# Interface mutations in a minibinder against a Bacteroides peptidase C58 protein

The target was a peptidase C58 YopT-type domain-containing protein from Bacteroides, possibly a single domain of it. The site comprised a partly hydrophobic helix and neighbouring strand and loop segments, which the 83-residue binder covered with its β-sheet.

Target sequence: MDEKLLPYFENVNDGGEQSKYLKEFGNEETQGGICLHLSITWLYLWHNSTNKAPNTIWQEMKTPTLIQQIASNQRSYQQYYPNIADNVSLATRNSLHVTGTNAGEIYQITTNALVKSNMLLYVINLEKDHKPVGRHAIAAIATRGRFYLYDPNVGVMSVPMPNMKELIEKIPYIYGKHSLNISQTSVYNIS

Starting binder: MTLREFLEALIFADREDEDSVVEKFLEERGGKDRYRVAFRKEEDEEERYLLVLIKDSKGKPKGFAYVSADIKDGDAKVTILLN

Here is the predicted structure of the unmutated complex.
């Protein structure tokens, strides 16, 4: 567990083990990562839950059957529906939709987005040595006075809403540990 | 009215009164042509929550605030989170 992230987990942290769980439950379809559909699925399950806290939802996602379904969906949707809005609608059986998008500095685009909806999907472009190396998806839920941040490679972190900036500022640190720079961040409003 | 007074008035306002509260706040500050207010409320059984974003006419953020209040007590906790 990363010591600098530990204060943001409400329980004993096992979220950094998502890559471990993907290796244990994954197959050839999960080799390229499934962060987009993991993030969308976390939003979907919370949205359909009856008053569950967002940090409890990710425990439901650790099953091999669900991981295989998420991987299959991501592969299928990337082939036919490459844009984010289509992925959100199809992966959630039209229960959730993208209602807006913005790009920029992550704290600023987050504050703009949160006055419009309480569910957010981020797409983060990553570079190493000034070369694109990929994209990563994470999600956020603001509810009941807390800001929850789900990074599939880390787990669900949260803070009281007044401390939201502190948590958001840890996002560059997460990738910086691996010599990865964020070149662009997009946020998608989900409702 | 002060920023704090505005935030407290807005979190407790009924939906039909919200635009009037925003308009009153902005009248002292150059009106709706100079600033715009976006906000969102959420409520559970015990508490109400408010996020407020204030932008200038070009859409640049000028203020961001989070407010929570116990529905029964009417006391608000205001946090000003500026960009």
């Amino acid at each position: 567990m990363d010591e600098k992230l530990l204060p943001y987990f409400e329980n004993v942290n096992d979220g950094g083990e998502q890559s471990k769980y993907l290796k244990e439950f994954g197959n050839e379809e999960t080799q390229g990562g499934i962060c987009l559909h993991l993030s969308i699925t976390w939003l979907y399950l919370w949205h359909n839950s009856t008053n569950k806290a967002p940090n409890t939802i990710w425990q439901e996602m650790k099953t091999p059957t669900l991981i295989q379904q998420i991987a299959s969906n991501q592969r299928s949707y990337q082939q036919y529906y490459p844009n984010i809005a289509d992925n959100v609608s199809l992966a959630t059986r039209n229960s959730l939709h993208v209602t807006g998008t913005n790009a920029g500095e992550i704290y600023q685009i987050t504050t703009n987005a949160l006055v419009k909806s309480n569910m957010l999907l981020y797409v983060i472009n990553l570079e190493k040595d000034h070369k694109p190396v990929g994209r990563h998806a994470i999600a956020a839920i603001a509810t009941r006075g807390r800001f929850y941040l789900y990074d599939p490679n880390v787990g669900v972190m949260s803070v009281p809403m007044p401390n939201m900036k502190e948590l958001i500022e840890k996002i560059p640190y997460i990738y910086g540990k691996h010599s990865l720079n964020i070149s662009q961040t997009s946020v998608y409003n989900i409702s | 009215m002060t920023l704090r007074e505005f935030l407290e008035a807005l979190i407790f306002a009924d939906r039909e009164d919200e635009d009037s509260v925003v308009e009153k706040f902005l009248e002292e500050r150059g009106g709706k042509d100079r600033y715009r207010v976006a906000f969102r409320k959420e409520e559970d059984e015990e508490e109400r929550y408010l996020l407020v974003l204030i932008k200038d006419s070009k859409g640049k953020p000028k203020g961001f605030a989070y407010v929570s209040a116990d529905i029964k007590d009417g006391d608000a906790k205001v946090t000003i989170l500026l960009n």

All structures and outcomes below were computed, and none was measured. Each step mutated the template, meaning the best design up to that point. Mutated positions are the binder's, and residues numbered above 100 are the target's.

Step 1. Predicted affinity after L51E+N83S was reduced, and the template was retained. L51, on the second strand, had rested against target L114 and M161. Glutamate kept only M161 and the binder shifted, suggesting that a charge suited this hydrophobic patch poorly. Position 83 made no lasting contact in either form.

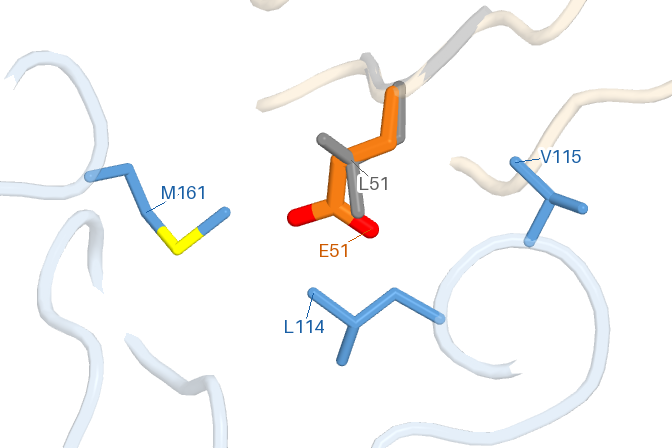
L51E beside target L114, V115 and M161, with the old side chain gray, the new one orange and target residues blue. In every panel, a dashed line is a polar contact in that particular model; the discussion ignores those that don't recur across predictions.

Step 2. The binder received E42Y+L51Q, and the computed outcome was a decline in binding. Tyrosine only grazed target A142 and T143, losing the E42 hydrogen bond to T143. Q51 hydrogen-bonded to the L114 backbone, but binder R40 lost its own bond there, so the new polar contact may merely have replaced an existing one.

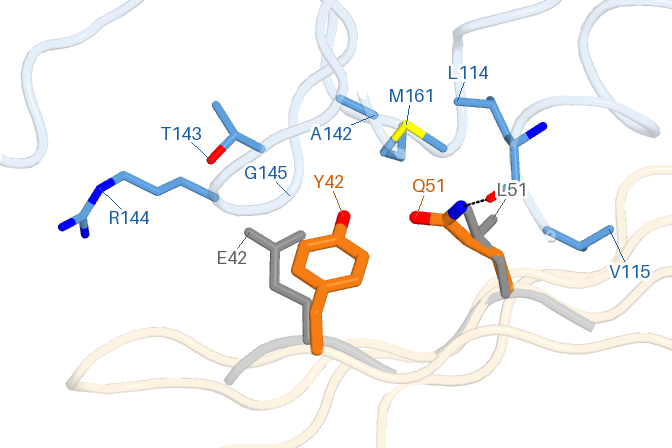
L51Q and E42Y with target L114, A142, T143 and M161.

Step 3. Adding R40Y+E42A+L51A+F64I was predicted to make binding much weaker. The first strand lost its hydrogen bonds to target L114 and T143, while the smaller A51 and I64 no longer reached M161 and M164, respectively. The binder shifted, and new contacts from its E46 and E47 to R144 apparently could not compensate.

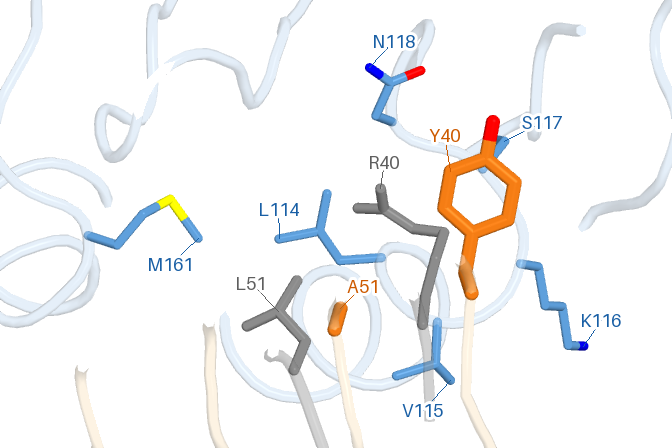
R40Y and L51A with target L114 to N118 and M161.

Step 4. S20A+T79H rendered the binder more potent in the prediction, and this variant became the template. Histidine, on the fourth strand, lay against target P162 as threonine had, and position 20 made no persistent contact. The contacts did not explain the gain, although a ring may cover proline better and alanine generally stabilizes helices.

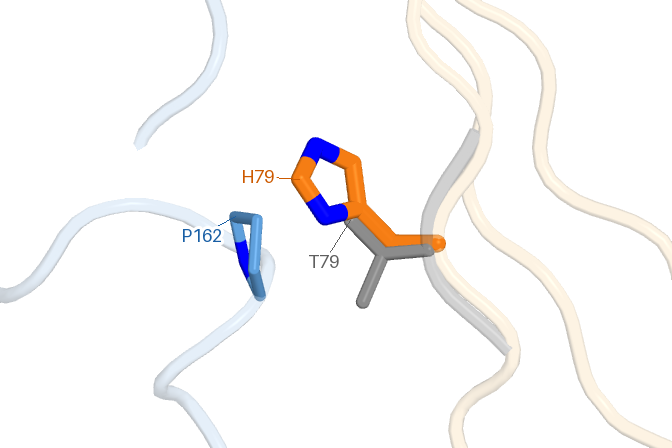
T79H beside target P162.

Step 5. Modelled affinity after R40N+E42A+E45L+L53Y was greatly reduced. N40 kept the hydrogen bond to the target L114 backbone but no longer reached S117 or N118. Removing the glutamates cost the T143 hydrogen bond and the salt bridge from position 45 to R144. These losses plausibly outweighed the added contact of Y53 with T111.

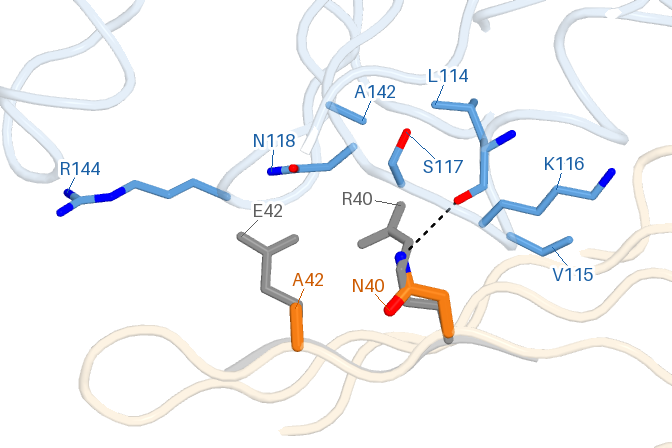
R40N and E42A with target L114 to N118, A142 and R144.

Step 6. F39L+V52R was introduced, and the predicted outcome was a steep decline. Both original residues had only brushed target V115, yet the variant could not be placed reliably on the target. Because strand side chains alternate between faces, these two may have supported the binder's core, where arginine would be poorly tolerated.

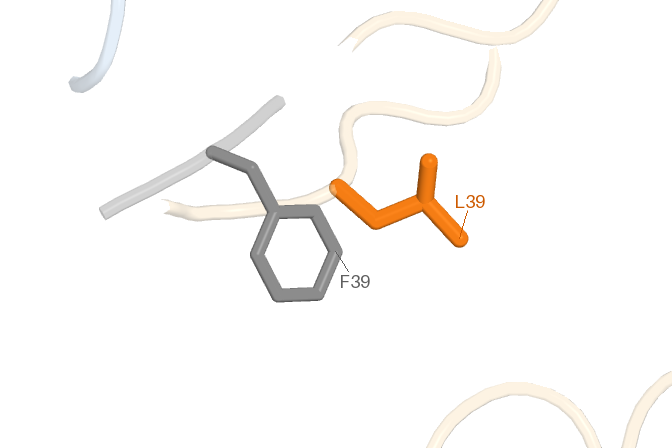
F39L, with the variant laid onto the template's pose and no target residue near enough to draw.

Step 7. Adding R40A+E42D+E45V+F64L was expected to weaken binding greatly. No dependable complex emerged, so new contacts could not be assigned. The original residues had provided hydrogen bonds to target L114 and T143, the R144 salt bridge and aromatic packing against T111 and M164, any of which may have mattered.

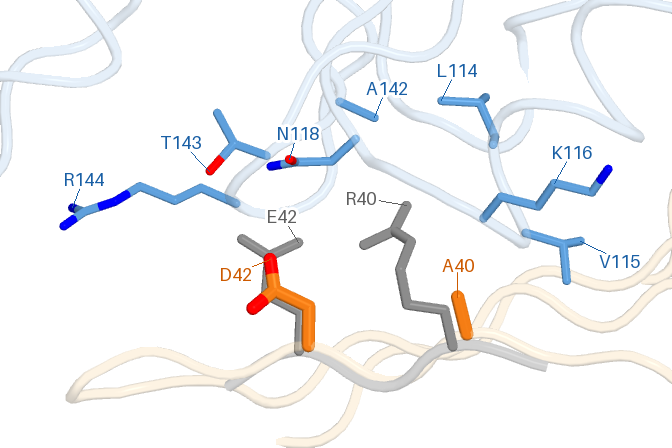
R40A and E42D with target L114, V115, N118, T143 and R144.

Step 8. E45Y+Y49L+L51I+N83D left the modelled binder far less potent than the template. Y45 exchanged the R144 salt bridge for contact with target N51, and L49 lost the packing that tyrosine had made against R144 and G145. I51 touched V115 in place of M161, while D83 only skimmed Y107. Binder E42 also lost its T143 bond, suggesting that this edge of the interface had loosened.

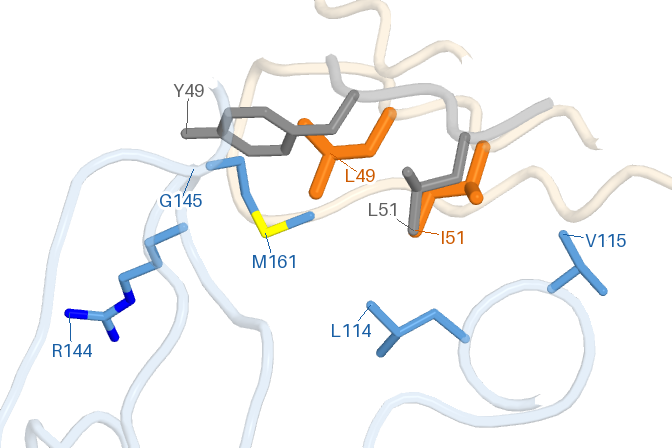
L51I and Y49L with target L114, V115, R144, G145 and M161.

Step 9. Predicted affinity after Y66F+L81M was improved, and both mutations entered the template. F66 retained target M161 and P162 and added G145, while flexible M81 reached M164 as well as P162. Binder E42 also gained packing against T143 and a hydrogen bond to the R144 backbone. Together, the mutations may have allowed a closer fit to this largely nonpolar surface.

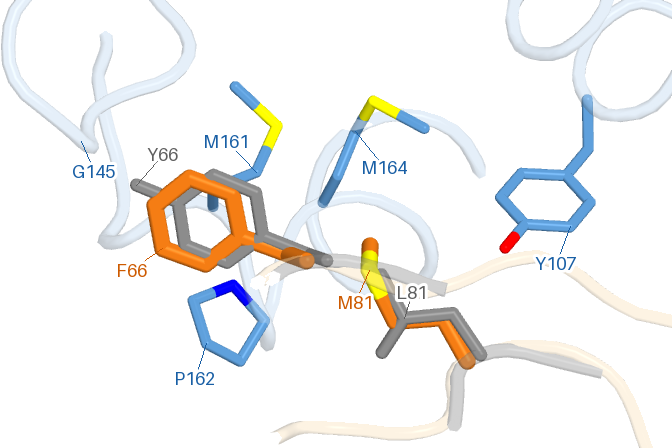
Y66F and L81M with target Y107, G145, M161, P162 and M164.

Step 10. The binder received R40P+E42R, and computed binding declined sharply. Its position on the target became uncertain. Proline removed the side chain that had bonded to the target L114 backbone and probably distorted the strand, while R42 reversed a charge close to the positive R144.

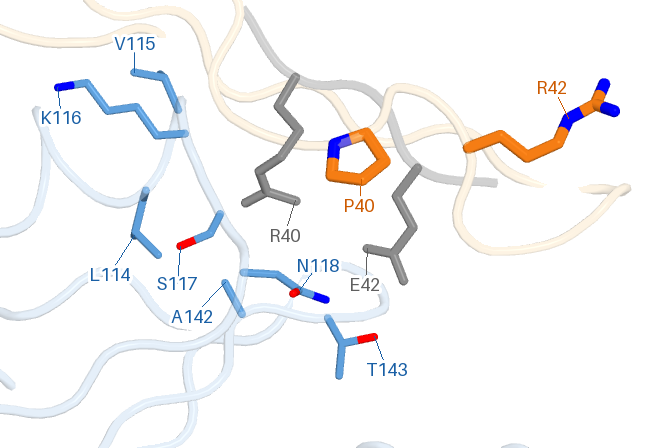
R40P and E42R, laid onto the template's pose, with target L114 to N118, A142 and T143.

Step 11. Adding F39Y+E42M+E45D+H79M was predicted to make binding much weaker. M42 lost the hydrogen bonds to target T143 and R144, and the shorter D45 formed no salt bridge. Binder L53 also parted from V115. Positions 39 and 79 kept their contacts, making the lost polar interactions a likelier cause.

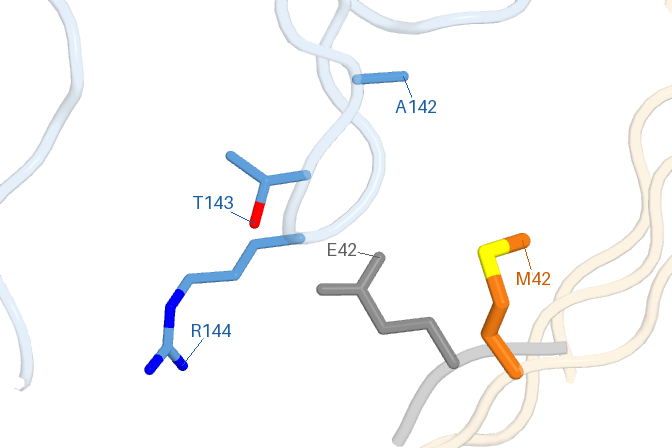
E42M with target A142, T143 and R144.

Step 12. R40K+F66Y+H79Y+M81L rendered the binder far less potent in the prediction. K40 hydrogen-bonded to target L114, S117 and N118, and Y79 stayed against P162. However, the contacts gained in step 9 disappeared as positions 66 and 81 reverted. Lysine's extra hydrogen bonds apparently did not offset the poorer packing.

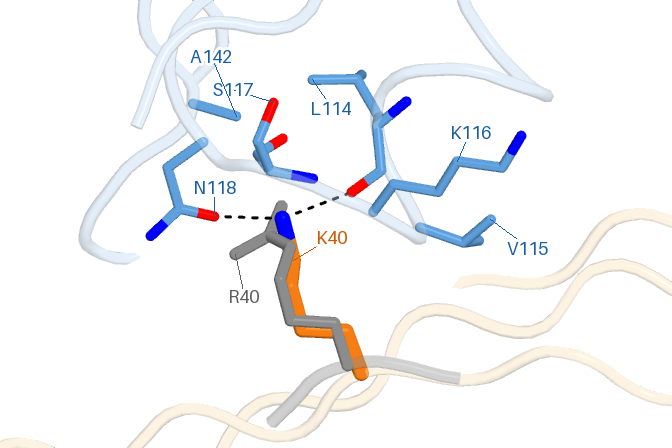
R40K with target L114 to N118 and A142.

Step 13. Computed affinity after P61I+A69G+D73T+L82P was improved, and all four mutations were carried forward. Loop residues 61 and 82 had scarcely met the target. Now I61 lay against T111, while P82 contacted K165 and hydrogen-bonded through its backbone to Y107, which binder F64 also reached. These gains seemingly outweighed the loss of the E45 salt bridge. Positions 69 and 73 remained without stable contacts.

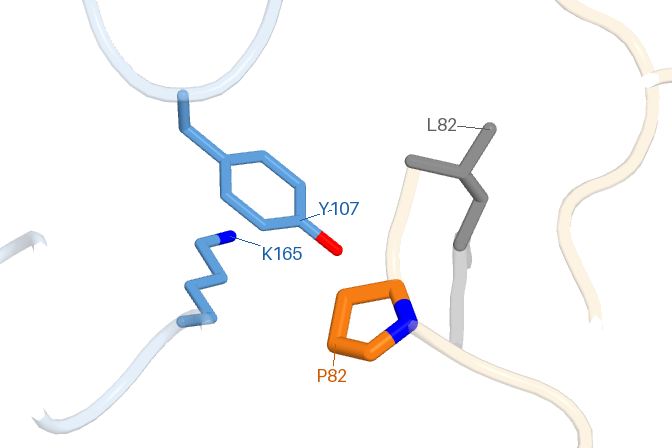
L82P with target Y107 and K165.

Step 14. E42D+P82Y was introduced, and the modelled outcome was a large decline. No reliable binding arrangement was found. Aspartate may have been too short to reach target T143 and R144, or tyrosine may have disturbed the loop beside Y107 and K165, but the effects could not be separated.

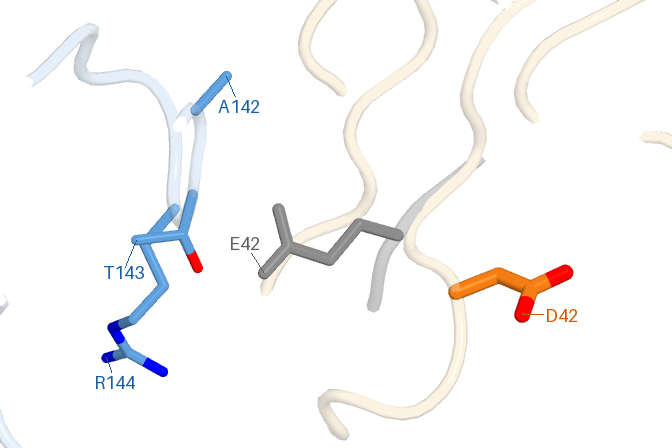
E42D, laid onto the template's pose, with target A142, T143 and R144.

Step 15. Adding R40E+E42Y+L53A+I61F was expected to make binding far weaker. E40 retained only target V115, and Y42 bonded to the L114 and N118 backbones instead of T143 and R144. The small A53 lost T111 and N112. New contacts from F61 to Q108 and binder N83 to K165 appeared insufficient to compensate.

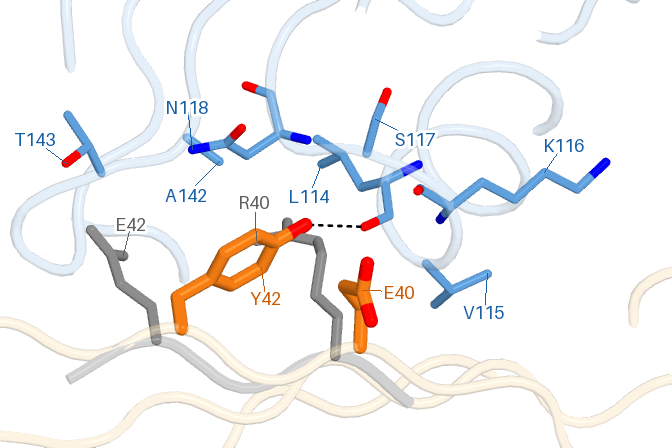
R40E and E42Y with target L114 to N118, A142 and T143.

Step 16. F39V+I61K+H79Y+P82A left predicted potency far below that of the template. K61 replaced nonpolar packing against target T111 with hydrogen bonds to Q108 and T111. A82 kept the Y107 bond but lost K165, and binder F64 separated from Y107. Contacts at positions 39 and 79 were unchanged. Polar bonds, which must compete with water, may have been a poor exchange for packing.

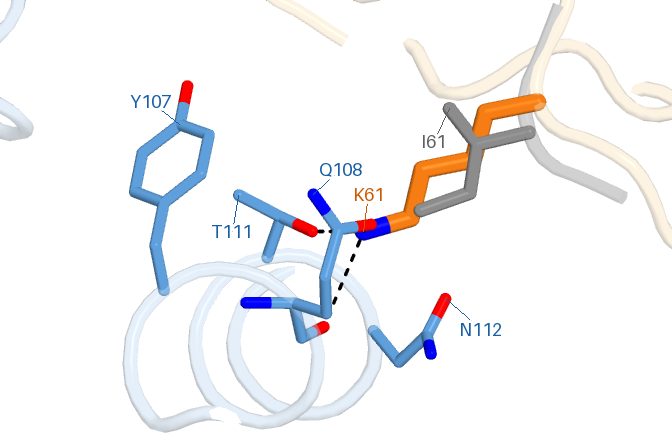
I61K with target Y107, Q108, T111 and N112.

The best design came from step 13 and carried S20A+P61I+Y66F+A69G+D73T+T79H+L81M+L82P. It was predicted to bind far better than the starting binder, with a confidently modelled interface.

Final binder: MTLREFLEALIFADREDEDAVVEKFLEERGGKDRYRVAFRKEEDEEERYLLVLIKDSKGKIKGFAFVSGDIKTGDAKVHIMPN

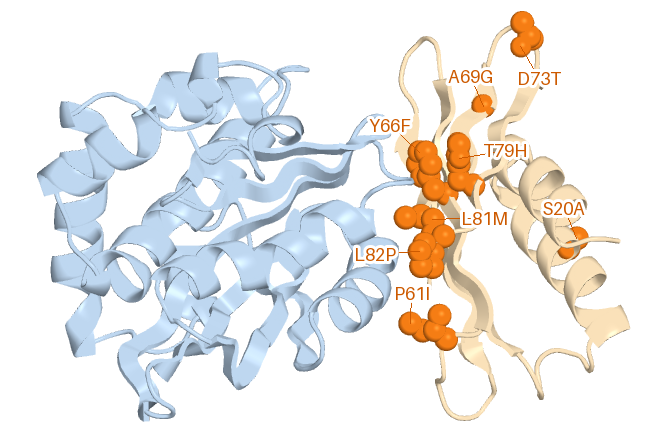
The final complex, with the target pale blue, the binder pale orange and side chains that differ from the start as orange spheres.

The predictions favored a hydrophobic sheet face, with binder L51 and L53 over the target helix around L114 and V115, F64 against Y107, T111 and M164, and F66 against G145, M161 and P162. Around it, they favored H79 and M81 at target P162, and nonpolar I61 and P82 in the loops. Each gain involved several mutations, so individual contributions remained unresolved.

At the polar edge, the favored designs kept a long, basic R40 along target L114 to N118, E42 bonded to T143 and the R144 backbone, and aromatic Y49 beside R144. An acidic loop residue, finally D44, paired with that arginine. Every variant replacing R40, E42 or L51 was predicted to bind less well, though always alongside other mutations. The predictions likewise argued against shrinking the central hydrophobic side chains, introducing charge at positions 51, 52 or 61, and trading packing for extra hydrogen bonds.